Scientist: The target is a HIT family hydrolase from Bacillales.

Target sequence: MEQQCLGCSLAQSKLPVHKIYENDYISCFLDHDPYNEGHVLILPKAHIVEFDTMDEDTTKAVMDATKLISRAVKLAYQPDGITVCQNGGTFNELTHYHMHVVPRYEGDDFADFYNDVPLENDELKQKLPETAKVLSKVVEDITYNIR

Starting minibinder sequence: GINRDLSGFTVEEVKELVREELARLRGSGMDVDEVLNEVLTPEVIKYYKSIDENEAIDLYWWIFRQIKELVRQ

A model of the two together, with the target as the first chain:
Amino acid sequence: MEQQCLGCSLAQSKLPVHKIYENDYISCFLDHDPYNEGHVLILPKAHIVEFDTMDEDTTKAVMDATKLISRAVKLAYQPDGITVCQNGGTFNELTHYHMHVVPRYEGDDFADFYNDVPLENDELKQKLPETAKVLSKVVEDITYNIR
Amino acid sequence: GINRDLSGFTVEEVKELVREELARLRGSGMDVDEVLNEVLTPEVIKYYKSIDENEAIDLYWWIFRQIKELVRQ
């Protein structure tokens, strides 16, 4: 029986996610415990744990998706800034590599992002289906215009 | 493992089945992914597809957190 990590299952659509975008290399979906509305995760579909082991084609796909999602988040939410980050080693709770794209606003206490307890913002969690619809549409518009 | 038909089960009933399965797996020496594969049987996956998507997402993240706690012990 083939063993599979949670990150693989999410990236390969074997478990439900609030999906924004995907291609042959990567899947982009909302963080289930978001810091702010529009907090997106970008995962390779291949099982990759550490960033520095990633092959060139996947690295390009992750970075291209990061740029696309950052643009979509800016268009949708006009944040004061965007944090793009990844955690490795024991700080990667999922084990499977993923890039965070996090909209940020003046006055936010971003230290909460690095706490190892759930944020559990019920309002943002309840909005996830709608957030996914909004961002999916923005991404579709961007990618249609650059076909 | 959880090999019965879960049609009509509430999320709380499924959580209880998961707690029972995790109790059975305590001390097995399995890592998070091995435990996850033991818990996410075809029957549990079928259950996810039969309920509201937000509930399904909350449920499998709840399961994942329980597994991480088990493995830390």

Colleague: All structures and binding effects here are computed, and would need experiments to confirm them.

Scientist: What does Y60L do in the binder's fourth helix?

Colleague: It is predicted to improve binding. Tyrosine rests against target L6, L10, L15 and P16 and hydrogen-bonds to the P16 backbone. Leucine keeps only L6 and L15, while binder L40 gains target L15 and binder E53 loosens from P16. The smaller side chain may let the binder settle better against this hydrophobic patch. This becomes the current lead.

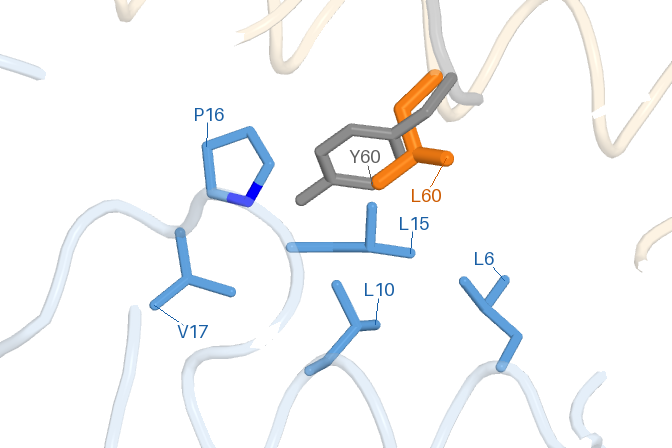
Y60L beside target L6, L10, L15 and P16, with the old side chain gray, the new one orange and target residues blue. Dashes in these pictures mark polar contacts in a single prediction; the text goes by what most predictions agree on, which may be fewer bonds.

Scientist: And W61H/R72N?

Colleague: That variant is a poorer predicted binder, so it is dropped. W61 spans target L6, L10, H32 and L94, whereas histidine reaches only H32. Position 72 loses a faint contact with target D116. New contacts form elsewhere, but binder D58 loses its salt bridge to target K125. Reduced hydrophobic coverage is a likely cause, though neither substitution is tested alone.

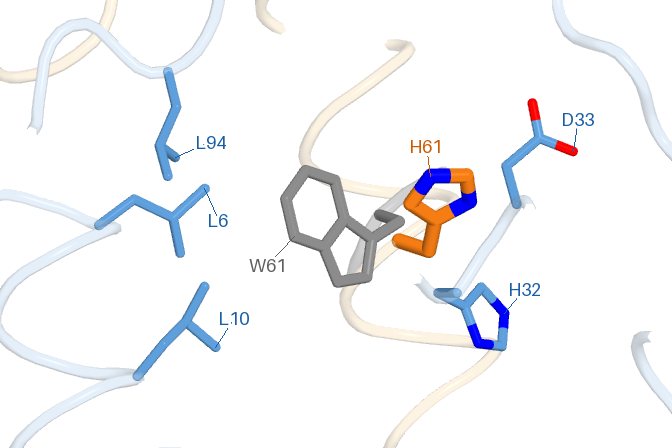
W61H beside target L6, L10, H32 and L94.

Scientist: How does N54H fare?

Colleague: It is predicted to be harmless, with no real gain, so N54 stays. Both side chains hydrogen-bond to target H18 and the K125 backbone and lie against H18 and P129. Histidine seems to fill the same polar role, and its added contact with target L128 brings no evident benefit.

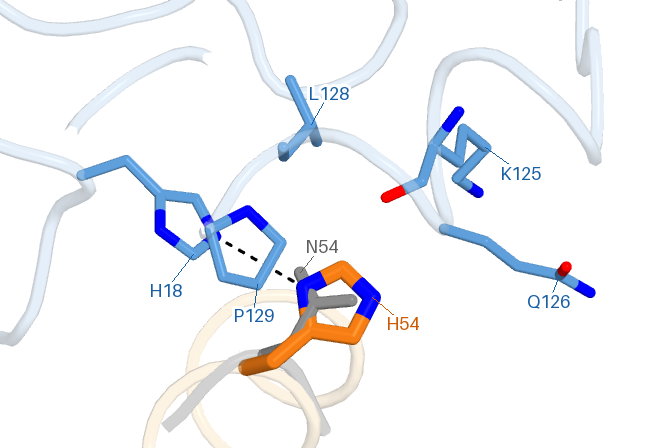
N54H among target H18, K125, L128 and P129.

Scientist: What about F64L?

Colleague: It is predicted to destabilize the complex and is not kept. Phenylalanine covers target L6, E93 and L94; leucine retains just L6. Binder A56 and L60 gain target P16, but W61 loses target L6 and L94, and the D58 salt bridge disappears. The ring probably both extends the binder's reach and supports the neighboring tryptophan.

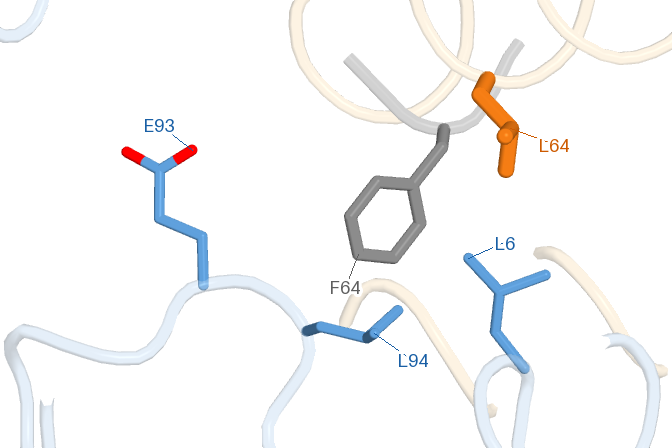
F64L facing target L6, E93 and L94.

Scientist: What happens with I45W/N54L?

Colleague: The pair is far inferior by the score and is discarded. In the current lead, I45 grazes target L15, and N54 hydrogen-bonds to target H18 and K125. The variant cannot be placed reliably, so its contacts are unknown. Leucine's side chain cannot hydrogen-bond and tryptophan might crowd the interface, but either explanation is conjecture.

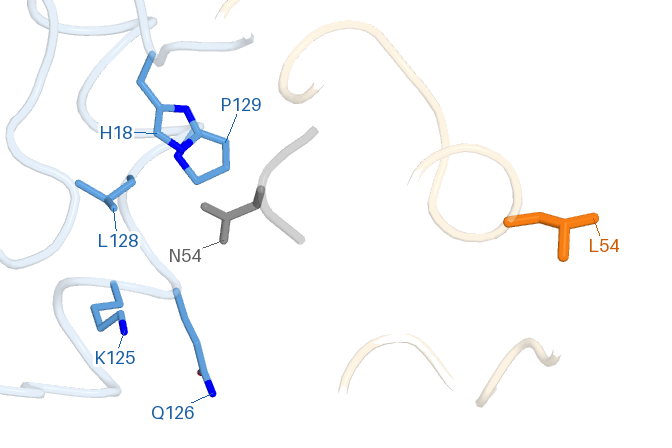
N54L near target H18, K125 and P129, with the variant overlaid on the earlier design's pose.

Scientist: And I57S?

Colleague: It is predicted to impair binding, so I57 remains. Isoleucine lies along target P16, V17 and H18, while serine only brushes H32. Binder E53 picks up target H18, but binder L40 loses L15. A small polar side chain presumably leaves this stretch of target loop poorly covered.

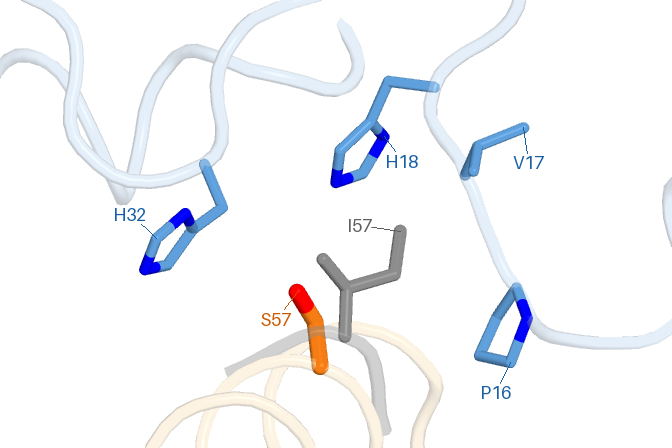
I57S beside target P16, V17, H18 and H32.

Scientist: What does E53D change?

Colleague: Predicted binding is about the same, and E53 stays. Glutamate only skims target P16, V17 and H18, and the shorter aspartate makes no lasting contact. With the charge preserved, there seems little to lose.

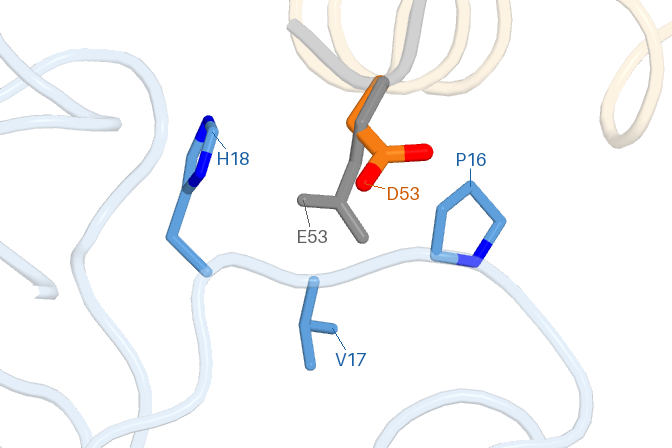
E53D near target P16, V17 and H18.

Scientist: How about I57Y/L60F?

Colleague: Together they are predicted to be harmful, and neither is kept. Y57 holds isoleucine's partners and adds target L128; F60 keeps target L15 but trades L6 for L10 and P16. Binder W61 gains a hydrogen bond to the P16 backbone, yet N54 loses its bond to target H18 and its contact with P129, and L40 leaves target L15. The added bulk may displace neighboring binder residues.

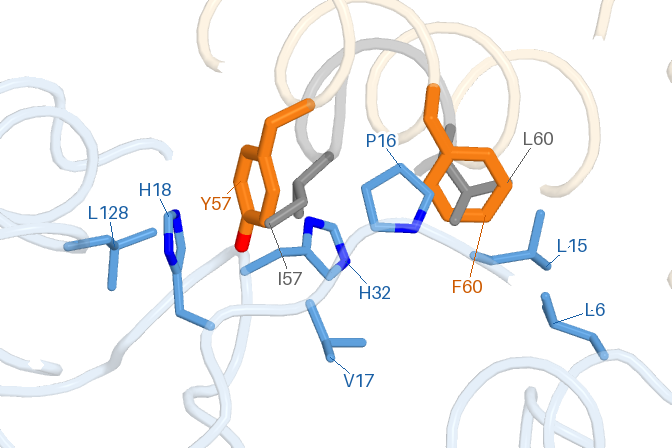
I57Y/L60F among target L6, L15, P16, H18 and L128.

Scientist: What comes of E53L/F64Y?

Colleague: It is a far poorer predicted binder, so the current lead stands. There, E53 lightly touches target P16, V17 and H18, and F64 covers target L6, E93 and L94. The variant has no dependable bound arrangement, so contacts cannot explain the drop.

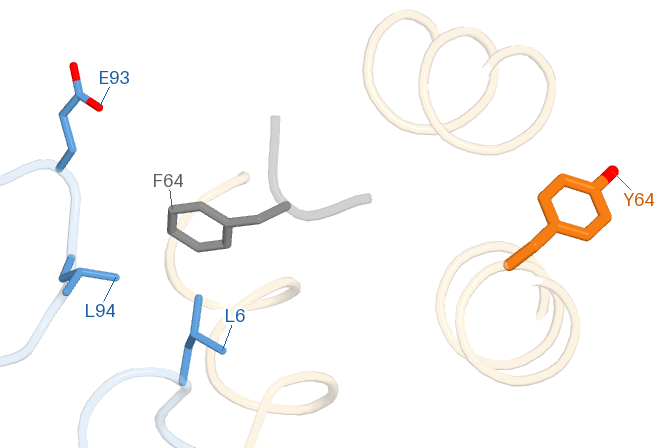
F64Y near target L6, E93 and L94, with the variant overlaid on the earlier design's pose.

Scientist: And Y48W/D58K?

Colleague: This pair is predicted to destabilize the complex and is set aside. The binder sits differently: position 48 loses target L15, and position 58 exchanges its salt bridge with target K125 for contact with P16. Reversing the charge could repel K125, though the tryptophan may also contribute.

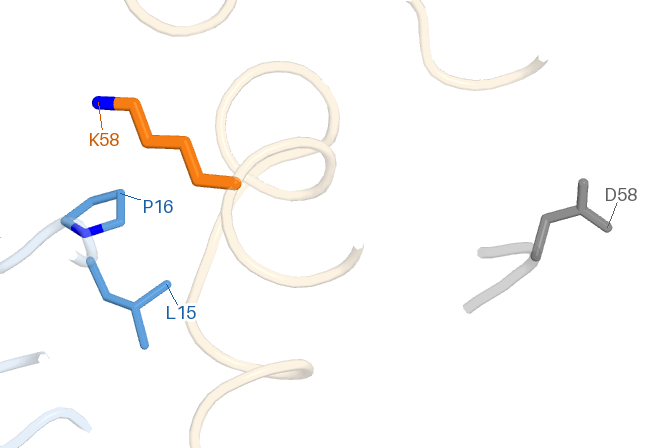
D58K near target L15 and P16, with the old binder overlaid on the new pose.

Scientist: What does F64Y do alone?

Colleague: It is predicted to stabilize the complex and joins Y60L in the current lead. The ring still covers target L6 and L94, and binder K68 gains a hydrogen bond to the target E93 backbone. Tyrosine may suit a spot where leucines border polar backbone. This round also implicates E53L in the poor result for E53L/F64Y.

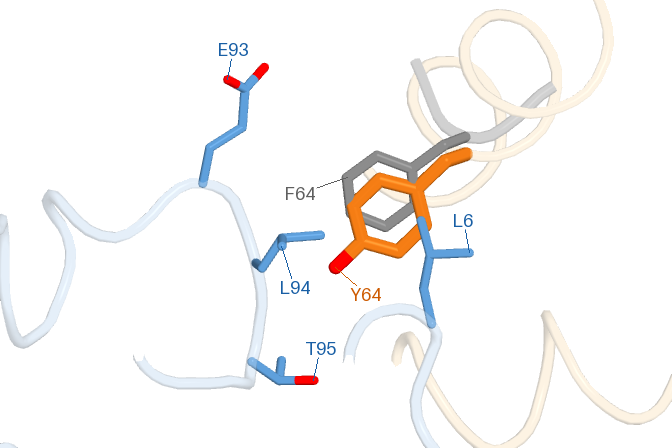
F64Y beside target L6, E93, L94 and T95.

Scientist: How does Y48L/K49M compare?

Colleague: It is superior by the score, and both substitutions carry forward. Contact between position 48 and target L15 becomes faint, while M49 grazes target P16 where lysine had no stable partner. Binder Y64 gains a hydrogen bond to the target E93 backbone; binder D33 and R65 lose target T95 and P118, respectively. These mixed shifts neither clearly explain the gain nor single out a substitution.

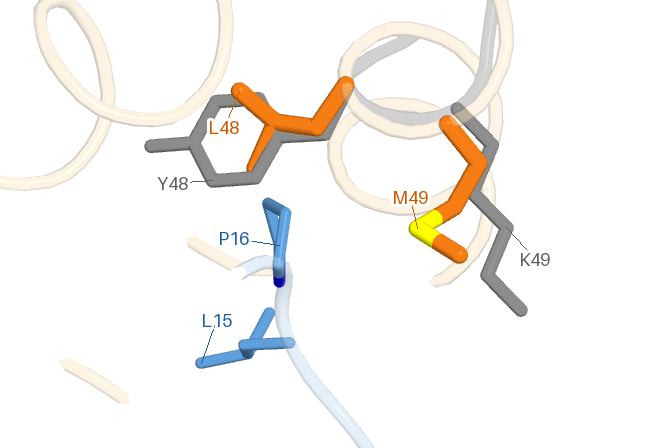
Y48L/K49M beside target L15 and P16.

Scientist: What about R4Q/I57V?

Colleague: The pair is predicted to be neutral and is not adopted. Neither residue at position 4 engages the target. Valine keeps target P16, V17 and H18, and binder L48 and A56 gain contact with P16. Being branched and hydrophobic like isoleucine, valine appears to do the same job.

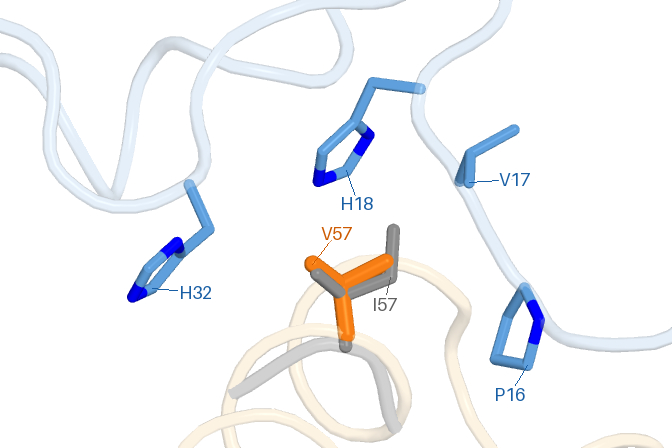
I57V facing target P16, V17, H18 and H32.

Scientist: And I57L/Y64T?

Colleague: That is predicted to impair binding greatly and is rejected. L57 keeps target P16 but swaps V17 and H18 for H32. T64 hardly reaches target L6, losing L94 and the E93 backbone bond. Despite gains elsewhere, binder D33, N54 and W61 lose packing against target C5, H18 and L6, respectively. Losing the ring echoes F64L, but the altered branching at 57 may matter too.

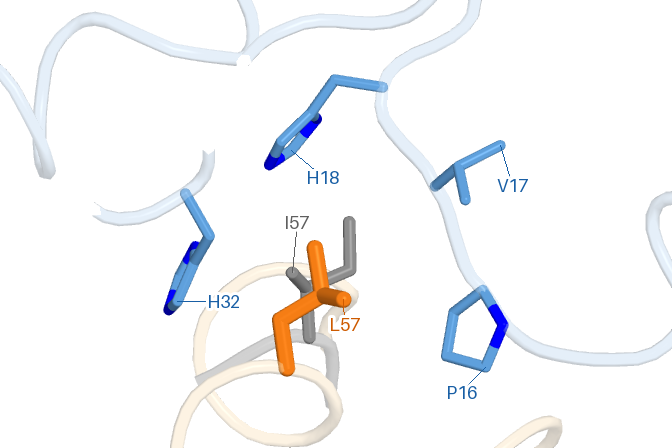
I57L facing target P16, V17, H18 and H32.

Scientist: What follows from M49Q/A56G?

Colleague: Predicted binding hardly moves, and the current lead is unchanged. Position 49 brushes target K14 instead of P16, and glycine gives up alanine's light touch on P16. Binder E53 gains target H18, while K68 loses its bond to target E93. Both replaced side chains seem peripheral.

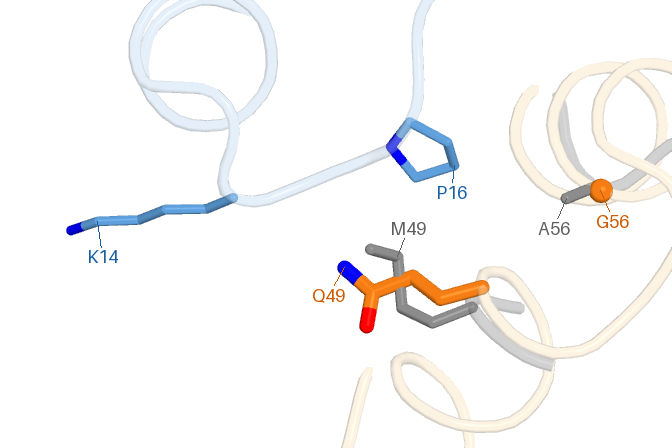
M49Q/A56G near target K14 and P16.

Scientist: How does E53Q do?

Colleague: It is about level by the score, so E53 stays. Glutamate skims target V17 and H18, whereas glutamine rests on H18 and hydrogen-bonds to it and the V17 backbone. Binder Y64 also bonds to the target L94 backbone. However, binder N54 and W61 lose packing against target H18 and L10, respectively, which may offset the gains.

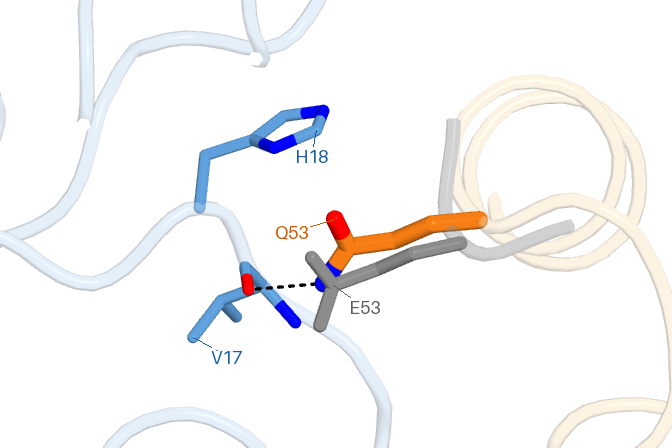
E53Q beside target V17 and H18.

Scientist: And V35A/M49Y?

Colleague: The pair is predicted to be helpful and becomes the current lead. Where methionine only grazes target P16, tyrosine lies against both L15 and P16, and binder E53 gains target H18. Position 35 has no lasting target contact either way. The ring's broader coverage is a plausible cause, though an indirect effect of V35A cannot be excluded.

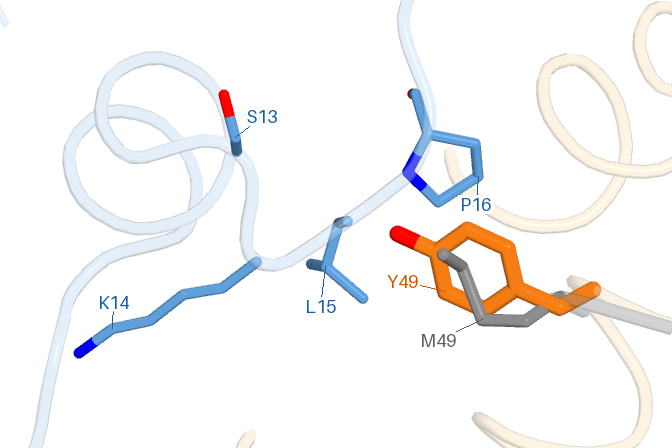
M49Y beside target S13, K14, L15 and P16.

Scientist: Which design is best overall?

Colleague: The one carrying V35A/Y48L/K49Y/Y60L/F64Y. It is a far better predicted binder than the start, with a confidently modelled interface.

Final sequence: GINRDLSGFTVEEVKELVREELARLRGSGMDVDEALNEVLTPEVIKYLYSIDENEAIDLLWWIYRQIKELVRQ

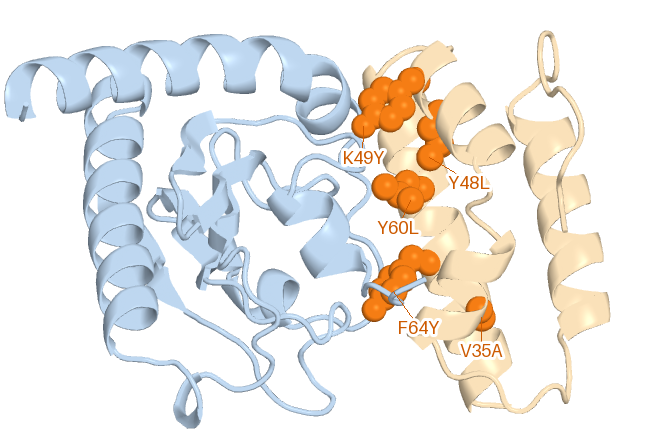
The final complex, with the target pale blue, the binder pale orange and side chains that differ from the start as orange spheres.

Scientist: So what does this target want from a binder?

Colleague: The predictions favor a hydrophobic face on the binder's fourth helix, with each side chain sized to its site. Large aromatics at 61 and 64 cover target L6 and L94, with tyrosine preferred at 64, where it can also bond to backbone. Leucine suits 60, against target L6 and L15, and isoleucine or valine suits 57, along target P16 to H18. From the third helix, Y49 appears to extend that coverage.

Around this core, they favor polar residues: asparagine or histidine at 54 for target H18, aspartate at 58 opposite target K125, and glutamate, aspartate or glutamine at 53. They disfavor serine at 57, leucine at 53 and removing the ring at 64. Paired substitutions also caution, less directly, against shrinking 61, placing rings at both 57 and 60, making 54 hydrophobic or reversing the charge at 58. Extra hydrogen bonds alone do not assure better predicted binding.